Biochemist: The target is translation initiation factor IF-3 from candidate phyla bacteria, and the starting design is a 69-residue minibinder.

Target sequence: MRIHRHRVRKPRLDIQQYRVNHRIKAEQVRVVGAEGEALGVMTPEEAIALAEQKEMDLVEVSPKAEPPVCKILDYGQFKYQKEKEAKKRKAQSAEVEIKGIRLSVRIGIGDRDVRLKQALKFLEKGDKVKVELPLRGREKAHRDVAQNVMEQFLTLIKETYPVRLEQEIKYQGGRITMIVARI

Starting design: GPKTPDEREELYYKYLGPFIAIAEKRGLNPNLFLPEFKRMFDEFIAAGGSEEVNSEDFVREQEEFLAAQ

Modelled complex:
């Protein structure tokens, strides 16, 4: 039977690693309860015994303190709650919307300014803006004109907000597009 | 300031330890002052505090608070 080496990882949640119970190396630790209440300074062995009396774990929540601060808690539940919080943060950042704005090669200043006001309103709300400029017929041979329209629109946005291009200006599928986000 | 909730929590306990120690050295029950410590810490973080920013001011504020008790 061949041992298949699996890919090392899928993207993982960013969860802090903690020293727990006998992994705690300090000679003395400051022990706190669930709300931070002081329970004293003692050896890790004494602290573990206290945690075991409560059917819990000793977790080194601040290794940088002197002495290190350890908290008595249920580590399985603690780890589960940290994973849940990390998933929620990741899901919330994925709820940012991308709003579409359409231009044309021959757009007049009045219509461009209407589109600009819409783009600025979306950016004010925290949304990203996808700007599309479709090319029709012979316009496909003159991408430089469309590029200039897109670049000028970006410049006008920058007069109001510091922005970055999440997607650089590119030609695809008969249109020039960019995605703009606030810094 | 701390960039993640985990960094914020670790920083909280880093400063809580000395706060408890100072209170005990002064003969105070530190558990009576946890709400005020939390409020001072929240203000420190809201003002952009970190291990590199305003740390000494925050420690001095804690010492002054406990000395006044």
């Amino acid at each position: 039977m061949r041992i298949h080496r699996h890919r090392v990882r899928k993207p993982r949640l960013d969860i802090q690693q903690y020293r727990v119970n006998h992994r705690i190396k300090a000679e003395q630790v400051r022990v706190v309860g669930a709300e931070g209440e002081a329970l004293g300074v003692m050896t890790p062995e004494e602290a573990i015994a206290l945690a075991e009396q409560k059917e819990m774990d000793l977790v080194e929540v601040s290794p940088k303190a002197e002495p290190p601060v350890c908290k008595i808690l249920d580590y399985g539940q603690f780890k589960y709650q940290k994973e849940k919080e990390a998933k929620k943060r990741k899901a919330q950042s994925a709820e940012v919307e991308i709003k579409g704005i359409r231009l044309s090669v021959r757009i007049g200043i009045g219509d461009r300014d209407v589109r600009l006001k819409q783009a600025l309103k979306f950016l004010e709300k925290g949304d990203k803006v996808k700007v599309e400029l479709p090319l029709r017929g012979r316009e496909k041979a003159h991408r430089d004109v469309a590029q200039n329209v897109m670049e000028q629109f970006l410049t006008l946005i920058k007069e109001t907000y510091p922005v970055r291009l999440e997607q650089e200006i590119k030609y695809q599928g008969g249109r020039i597009t960019m995605i703009v986000a606030r810094i | 300031g701390p960039k993640t909730p985990d960094e914020r929590e670790e920083l909280y306990y880093k400063y809580l330890g000395p706060f408890i120690a100072i209170a005990e050295k002064r003969g105070l029950n530190p558990n009576l002052f946890l709400p005020e410590f939390k409020r001072m810490f929240d203000e420190f973080i809201a003002a952009g505090g970190s291990e590199e920013v305003n740390s000494e001011d925050f420690v001095r504020e804690q010492e002054e608070f406990l000395a006044a008790q």

How does the binder sit?

Structural biologist: The structures and binding changes discussed here are all computational predictions, not observations. The binder's first helix supplies most of the interface. Its Y13 lies against the target's V32, V61, V69 and K71, and its I20 against the target's R30 and A38. Binder D6 and E9 form salt bridges with target K82, and binder E24 forms one with target R30. From the second helix, N31 hydrogen-bonds to the backbone of target A38, while E51, in a binder loop, pairs with target K64.

Biochemist: Should I20W be avoided?

Structural biologist: Yes, predicted binding drops, so the starting design stays. Tryptophan keeps isoleucine's contacts with target R30 and A38 and also reaches V32 and E37. However, binder L16 and L34 lose contact with target G36 and E37, suggesting that the large ring fits at its neighbours' expense.

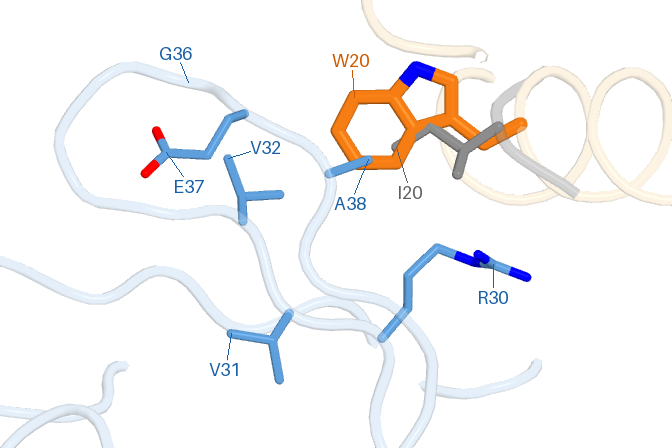
I20W near target R30, V32, E37 and A38, with the old side chain gray, the new one orange and target residues blue. Each close-up shows one of several predicted models, with close polar atoms joined by dashes; the discussion ignores those that don't recur across predictions.

Biochemist: Does K14Y with I20L weaken or strengthen binding?

Structural biologist: It strengthens predicted binding, and this becomes the best design so far. In the first helix, Y14 keeps lysine's backbone hydrogen bond to target S62 and adds packing against K64 and A65. L20 touches target R30 and A38 as isoleucine did, while binder L16 and L34 lose their contacts. The added packing may help, as may removing a positive charge near target K64, but neither change can be credited alone.

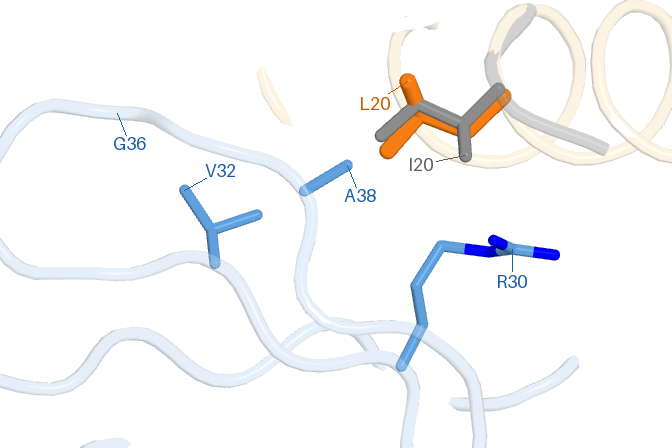
I20L near target R30, V32, G36 and A38.

Biochemist: With both carried forward, summarise the binding consequence of Q62M.

Structural biologist: Predicted binding is essentially unaltered, and the change is not kept. Neither glutamine nor methionine at this third-helix position makes lasting contact with the target.

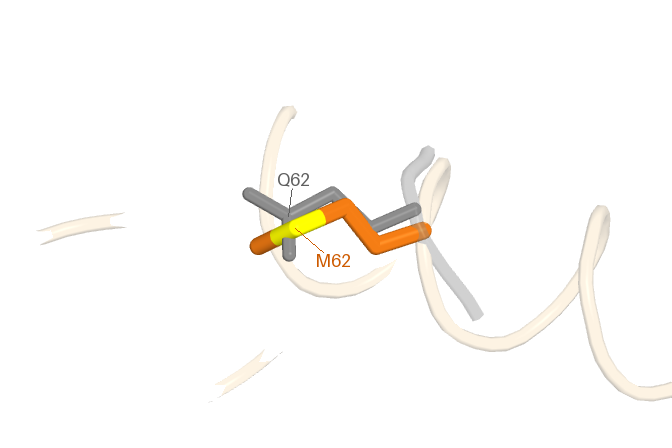
Q62M, with no target residue close enough to draw.

Biochemist: In what direction, if any, would P5Y move binding?

Structural biologist: Downward, in the prediction. Proline, at the start of the first helix, rests against target R89, and so does tyrosine, so the contacts don't explain the loss. Proline often suits a helix's first turn, which may matter here.

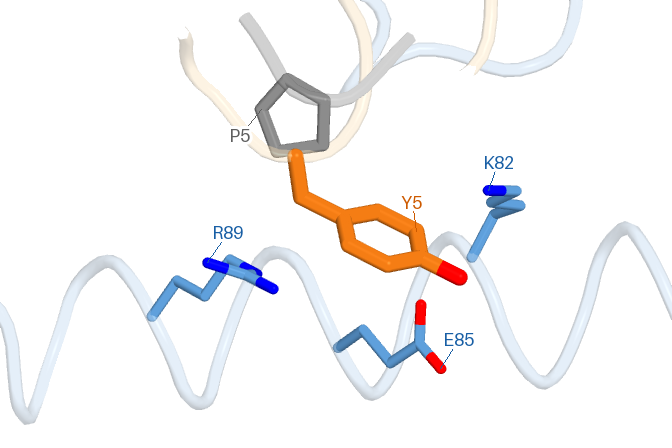
P5Y near target K82, E85 and R89.

Biochemist: Should G17Y be avoided?

Structural biologist: Yes, predicted binding falls sharply. This first-helix glycine only grazes target R30 and V69, and with tyrosine the binder cannot be placed reliably. Probably the helix passes too close to the target here to leave room for a ring.

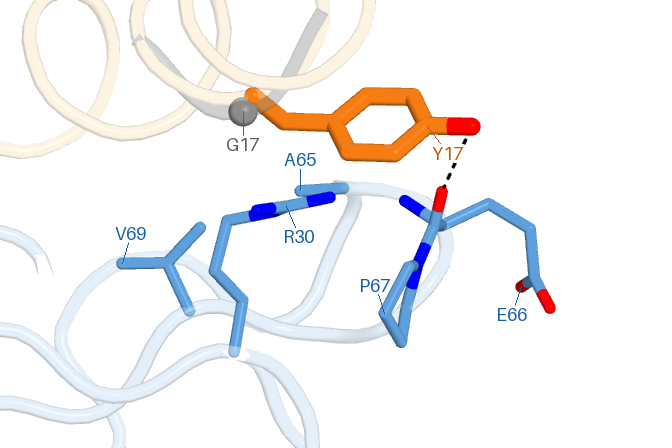
G17Y near target R30, A65, P67 and V69.

Biochemist: Does E24Q weaken or strengthen binding?

Structural biologist: It weakens predicted binding. Glutamate in the first helix forms a salt bridge with R30 on a target strand, whereas glutamine hardly meets that arginine. The two side chains are nearly the same size, which points to the negative charge as the useful feature.

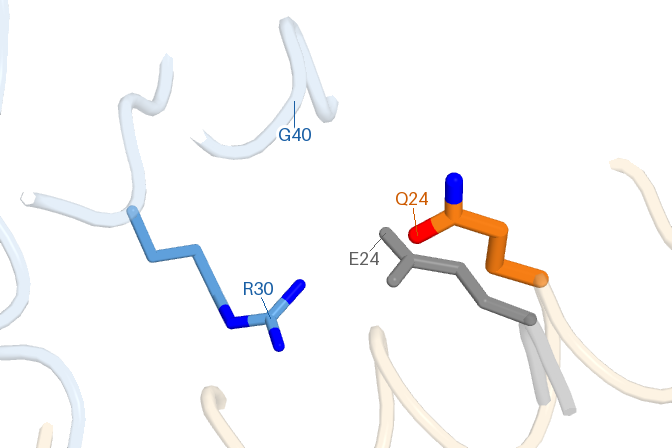
E24Q near target R30 and G40.

Biochemist: Summarise what E24R does to binding.

Structural biologist: Predicted binding is greatly reduced. The glutamate that paired with target R30 is gone, and no dependable bound arrangement emerges. A likely reason is that reversing the charge turns attraction into repulsion.

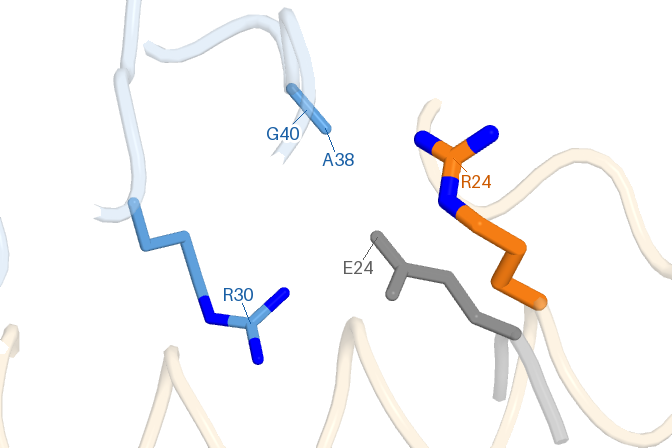
E24R near target R30, A38 and G40.

Biochemist: Which way, if any, would E9M move binding?

Structural biologist: It is predicted to stay about level, so E9 remains. This first-helix position trades its salt bridge with target K82 for packing against Y18, V61 and F78. Binder D6 gains packing against target K82, and binder Y13 against target V32, but Y13's hydrogen bond to target K71 goes, as does binder P5's contact with target R89. The hydrophobic gains appear to offset the losses.

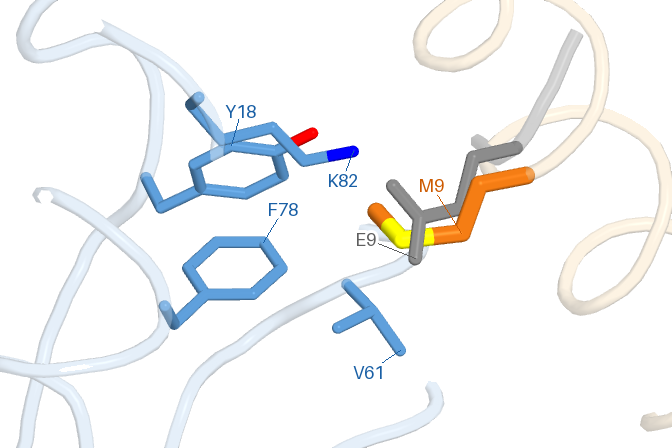
E9M near target Y18, V61, F78 and K82.

Biochemist: Is Y14E with L20P a combination to avoid?

Structural biologist: Yes, predicted binding drops steeply, and the complex has no trustworthy modelled structure. Glutamate removes the ring that lay against target K64 and A65, and proline replaces the leucine against target R30 and A38. Proline within a helix breaks backbone hydrogen bonding, so it may distort the main binding helix, although its effect isn't isolated.

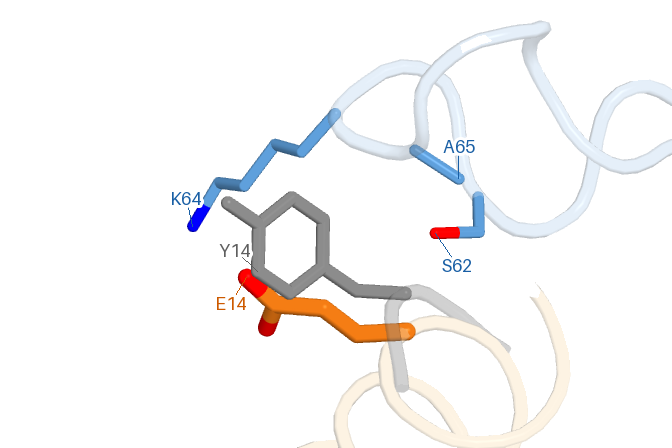
Y14E near target S62, K64 and A65.

Biochemist: Do Y14F and N31Y together weaken or strengthen binding?

Structural biologist: They weaken predicted binding severely. F14 retains tyrosine's contacts with target S62, K64 and A65. Y31 lies against target G36 and E37, losing asparagine's packing and backbone hydrogen bond with A38. That casts suspicion on the bulk at position 31, but the missing hydroxyl at 14 could also contribute.

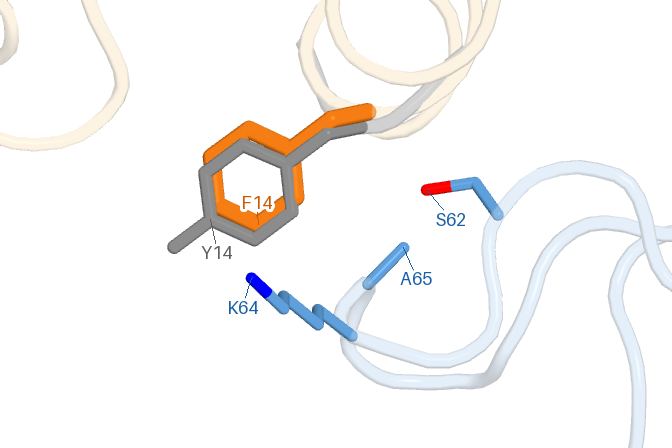
Y14F near target S62, K64 and A65.

Biochemist: Summarise the binding consequence of P18A with N31A.

Structural biologist: Predicted binding is about the same, and neither change is kept. Position 18, in the first helix, has no persistent target contact either way, and A31 gives up asparagine's contacts with target E37 and A38. Either those contacts are dispensable, or replacing the proline compensates for them.

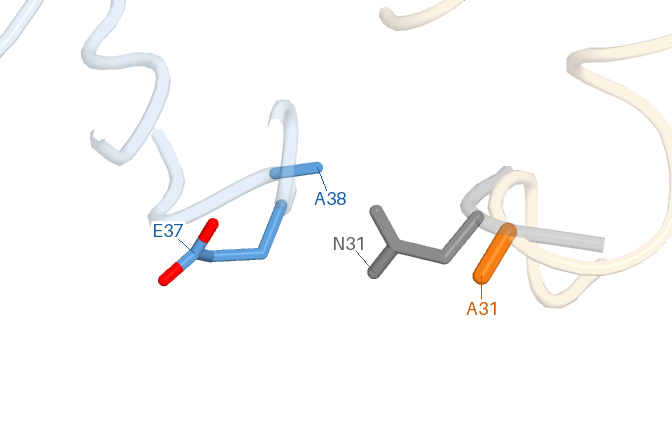
N31A near target E37 and A38.

Biochemist: In what direction, if any, would P5Y with D6R move binding?

Structural biologist: Predicted binding moves downward. Y5 loses proline's contact with target R89 and only brushes K82 and E85. R6 exchanges aspartate's salt bridge to target K82 for one to target D14, plus packing against Q16. Binder Y13 also loses its hydrogen bond to target K71. Since P5Y is unfavorable alone, the effect of D6R remains unclear.

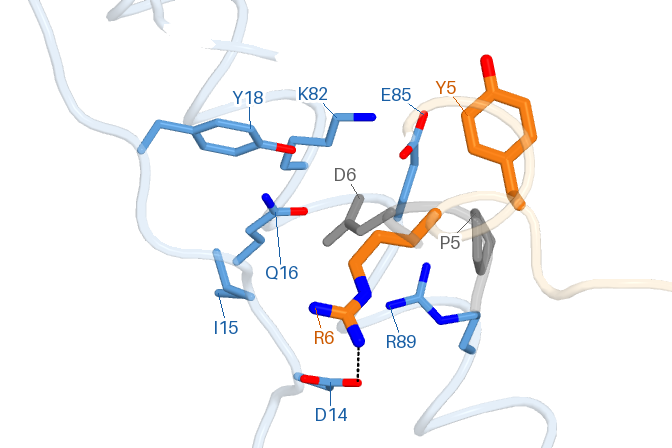
D6R and P5Y near target D14, Q16, K82, E85 and R89.

Biochemist: Should E24I with E51D be avoided?

Structural biologist: Yes, the predicted loss of binding is large. Isoleucine cannot form glutamate's salt bridge with target R30. In the binder's loop, aspartate keeps the charge but is shorter, and scarcely reaches target K64, glutamate's partner. Losing both bridges plausibly explains the fall, though their shares are unknown.

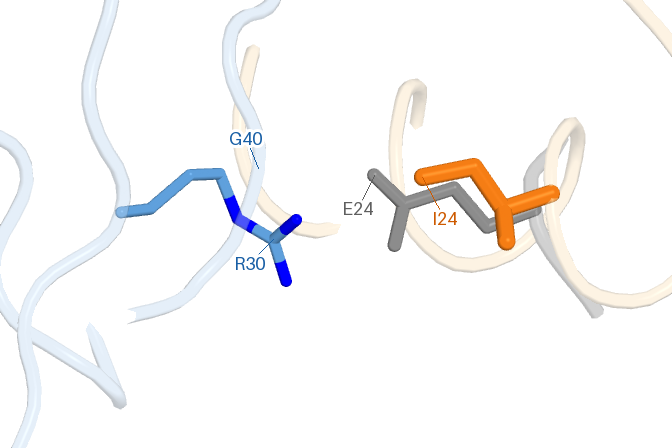
E24I near target R30 and G40.

Biochemist: Does P18I weaken or strengthen binding?

Structural biologist: It strengthens predicted binding and joins K14Y and I20L in the best design so far. The contacts don't explain it: neither residue steadily touches the target, and binder P5's packing against target R89 and binder Y13's hydrogen bond to target K71 both disappear. Replacing an internal proline may give the first helix a more favorable shape or stability.

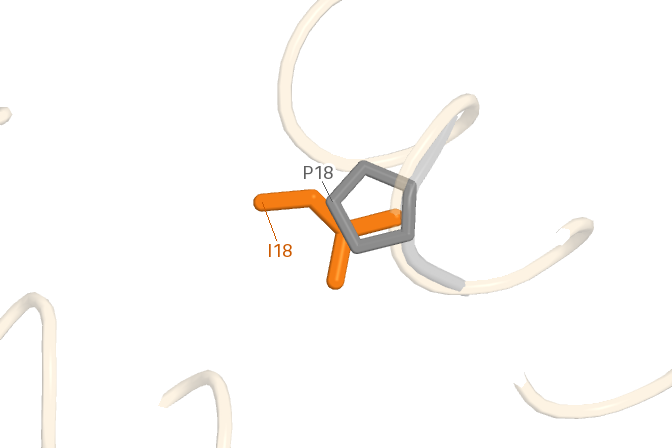
P18I, with no target residue close enough to draw.

Biochemist: On that background, summarise the consequence of Y13M.

Structural biologist: Predicted binding is reduced. Tyrosine reaches from the first helix across V61, V69 and K71 on the target's strands, whereas methionine retains V61 and K71 but misses V69. A broad, rigid ring seems to cover this largely hydrophobic surface better than a flexible chain.

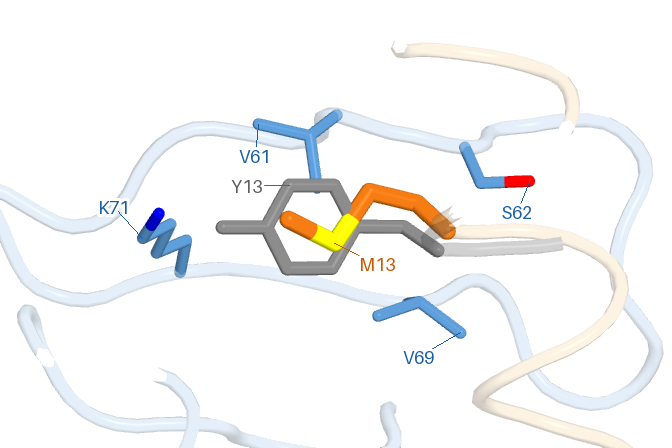
Y13M near target V61, S62, V69 and K71.

Biochemist: Which way, if any, would L20W with N31S move binding?

Structural biologist: It is expected to go down. W20 adds target V32 and E37 to leucine's contacts with R30 and A38, and binder Y13 gains target V32. S31 keeps the hydrogen bond to the backbone of target A38 but loses asparagine's packing. Either change could be responsible, though the result echoes I20W, where tryptophan's wider reach brings no benefit.

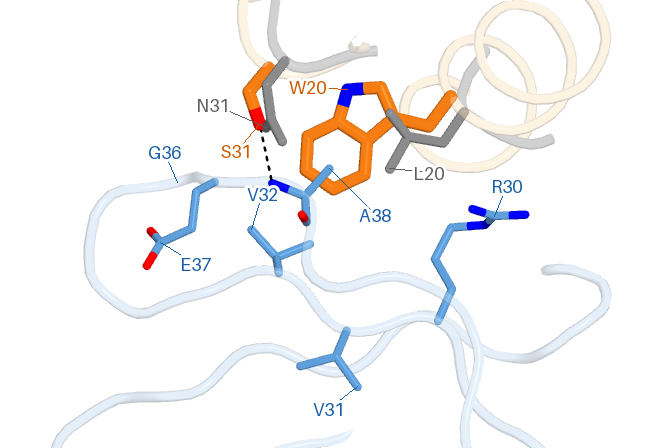
L20W and N31S near target R30, V32, E37 and A38.

Biochemist: Should E24V be avoided?

Structural biologist: Yes, computed binding drops. Valine loses the salt bridge with target R30 and makes no stable contact in its place. Like the other replacements here, it suggests that this position needs a negative charge.

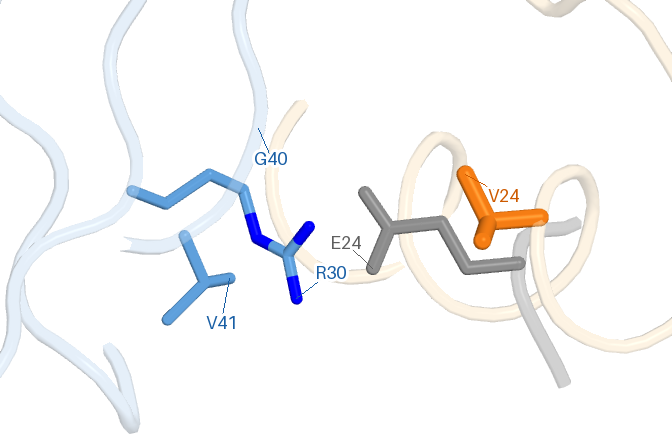
E24V near target R30, G40 and V41.

Biochemist: Does Y14E with L20I weaken or strengthen binding?

Structural biologist: It weakens predicted binding. E14 makes a backbone hydrogen bond to target S62 but loses tyrosine's packing against K64 and A65, while I20 keeps leucine's contacts. Binder D6 and L16 regain packing against target Q16 and G36, and binder Y13 its hydrogen bond to target K71, apparently without making up the difference. The lost ring is the likelier cause, although the two changes aren't separated.

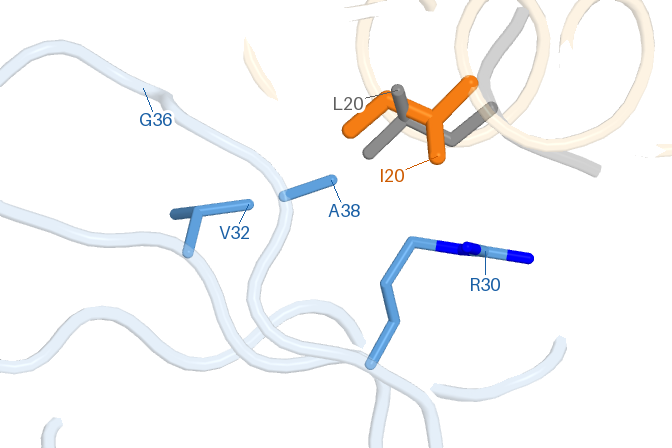
L20I near target R30, V32, G36 and A38.

Biochemist: Which design is best overall?

Structural biologist: The one carrying K14Y, P18I and I20L. It is predicted to bind far better than the starting design, and its interface is modelled with confidence.

Final design: GPKTPDEREELYYYYLGIFLAIAEKRGLNPNLFLPEFKRMFDEFIAAGGSEEVNSEDFVREQEEFLAAQ

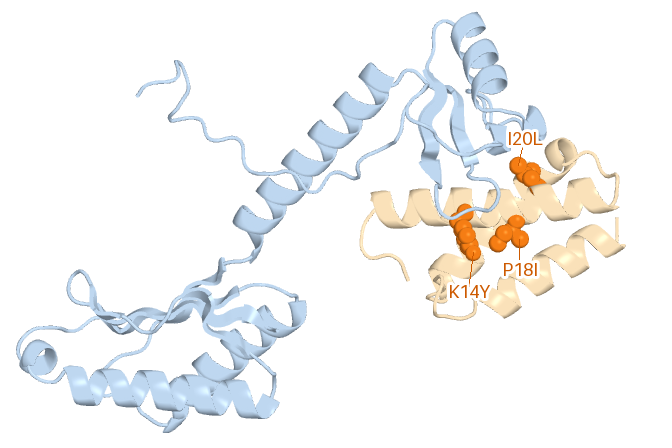
The whole final complex, with the target pale blue, the binder pale orange and side chains that differ from the start as orange spheres.

Biochemist: What does this target want from a binder?

Structural biologist: The predictions favor a helix with hydrophobic packing in the middle and acidic residues toward both ends. In the middle, they favor an aromatic Y13 over target V61, V69 and K71, together with the pairing of Y14 against target K64 and A65 and a medium-sized L20 against target R30 and A38.

Among the acids, binder E24 opposite target R30 has the clearest support. Binder D6 and E9 pair with target K82, although D6 sits near the like charge of target E85 and methionine serves about as well at 9. Binder E51 reaches target K64. Binder N31 fits against target E37 and A38, but may not be essential.

Within the first helix, the predictions favor keeping P5 and the tiny G17, with isoleucine in place of proline at 18. They argue against tyrosine at 5 or 17, methionine at 13, tryptophan at 20, and a neutral or positive residue at 24. From paired changes only, they also caution against glutamate at 14, proline at 20, tyrosine at 31 and a shorter acid at 51.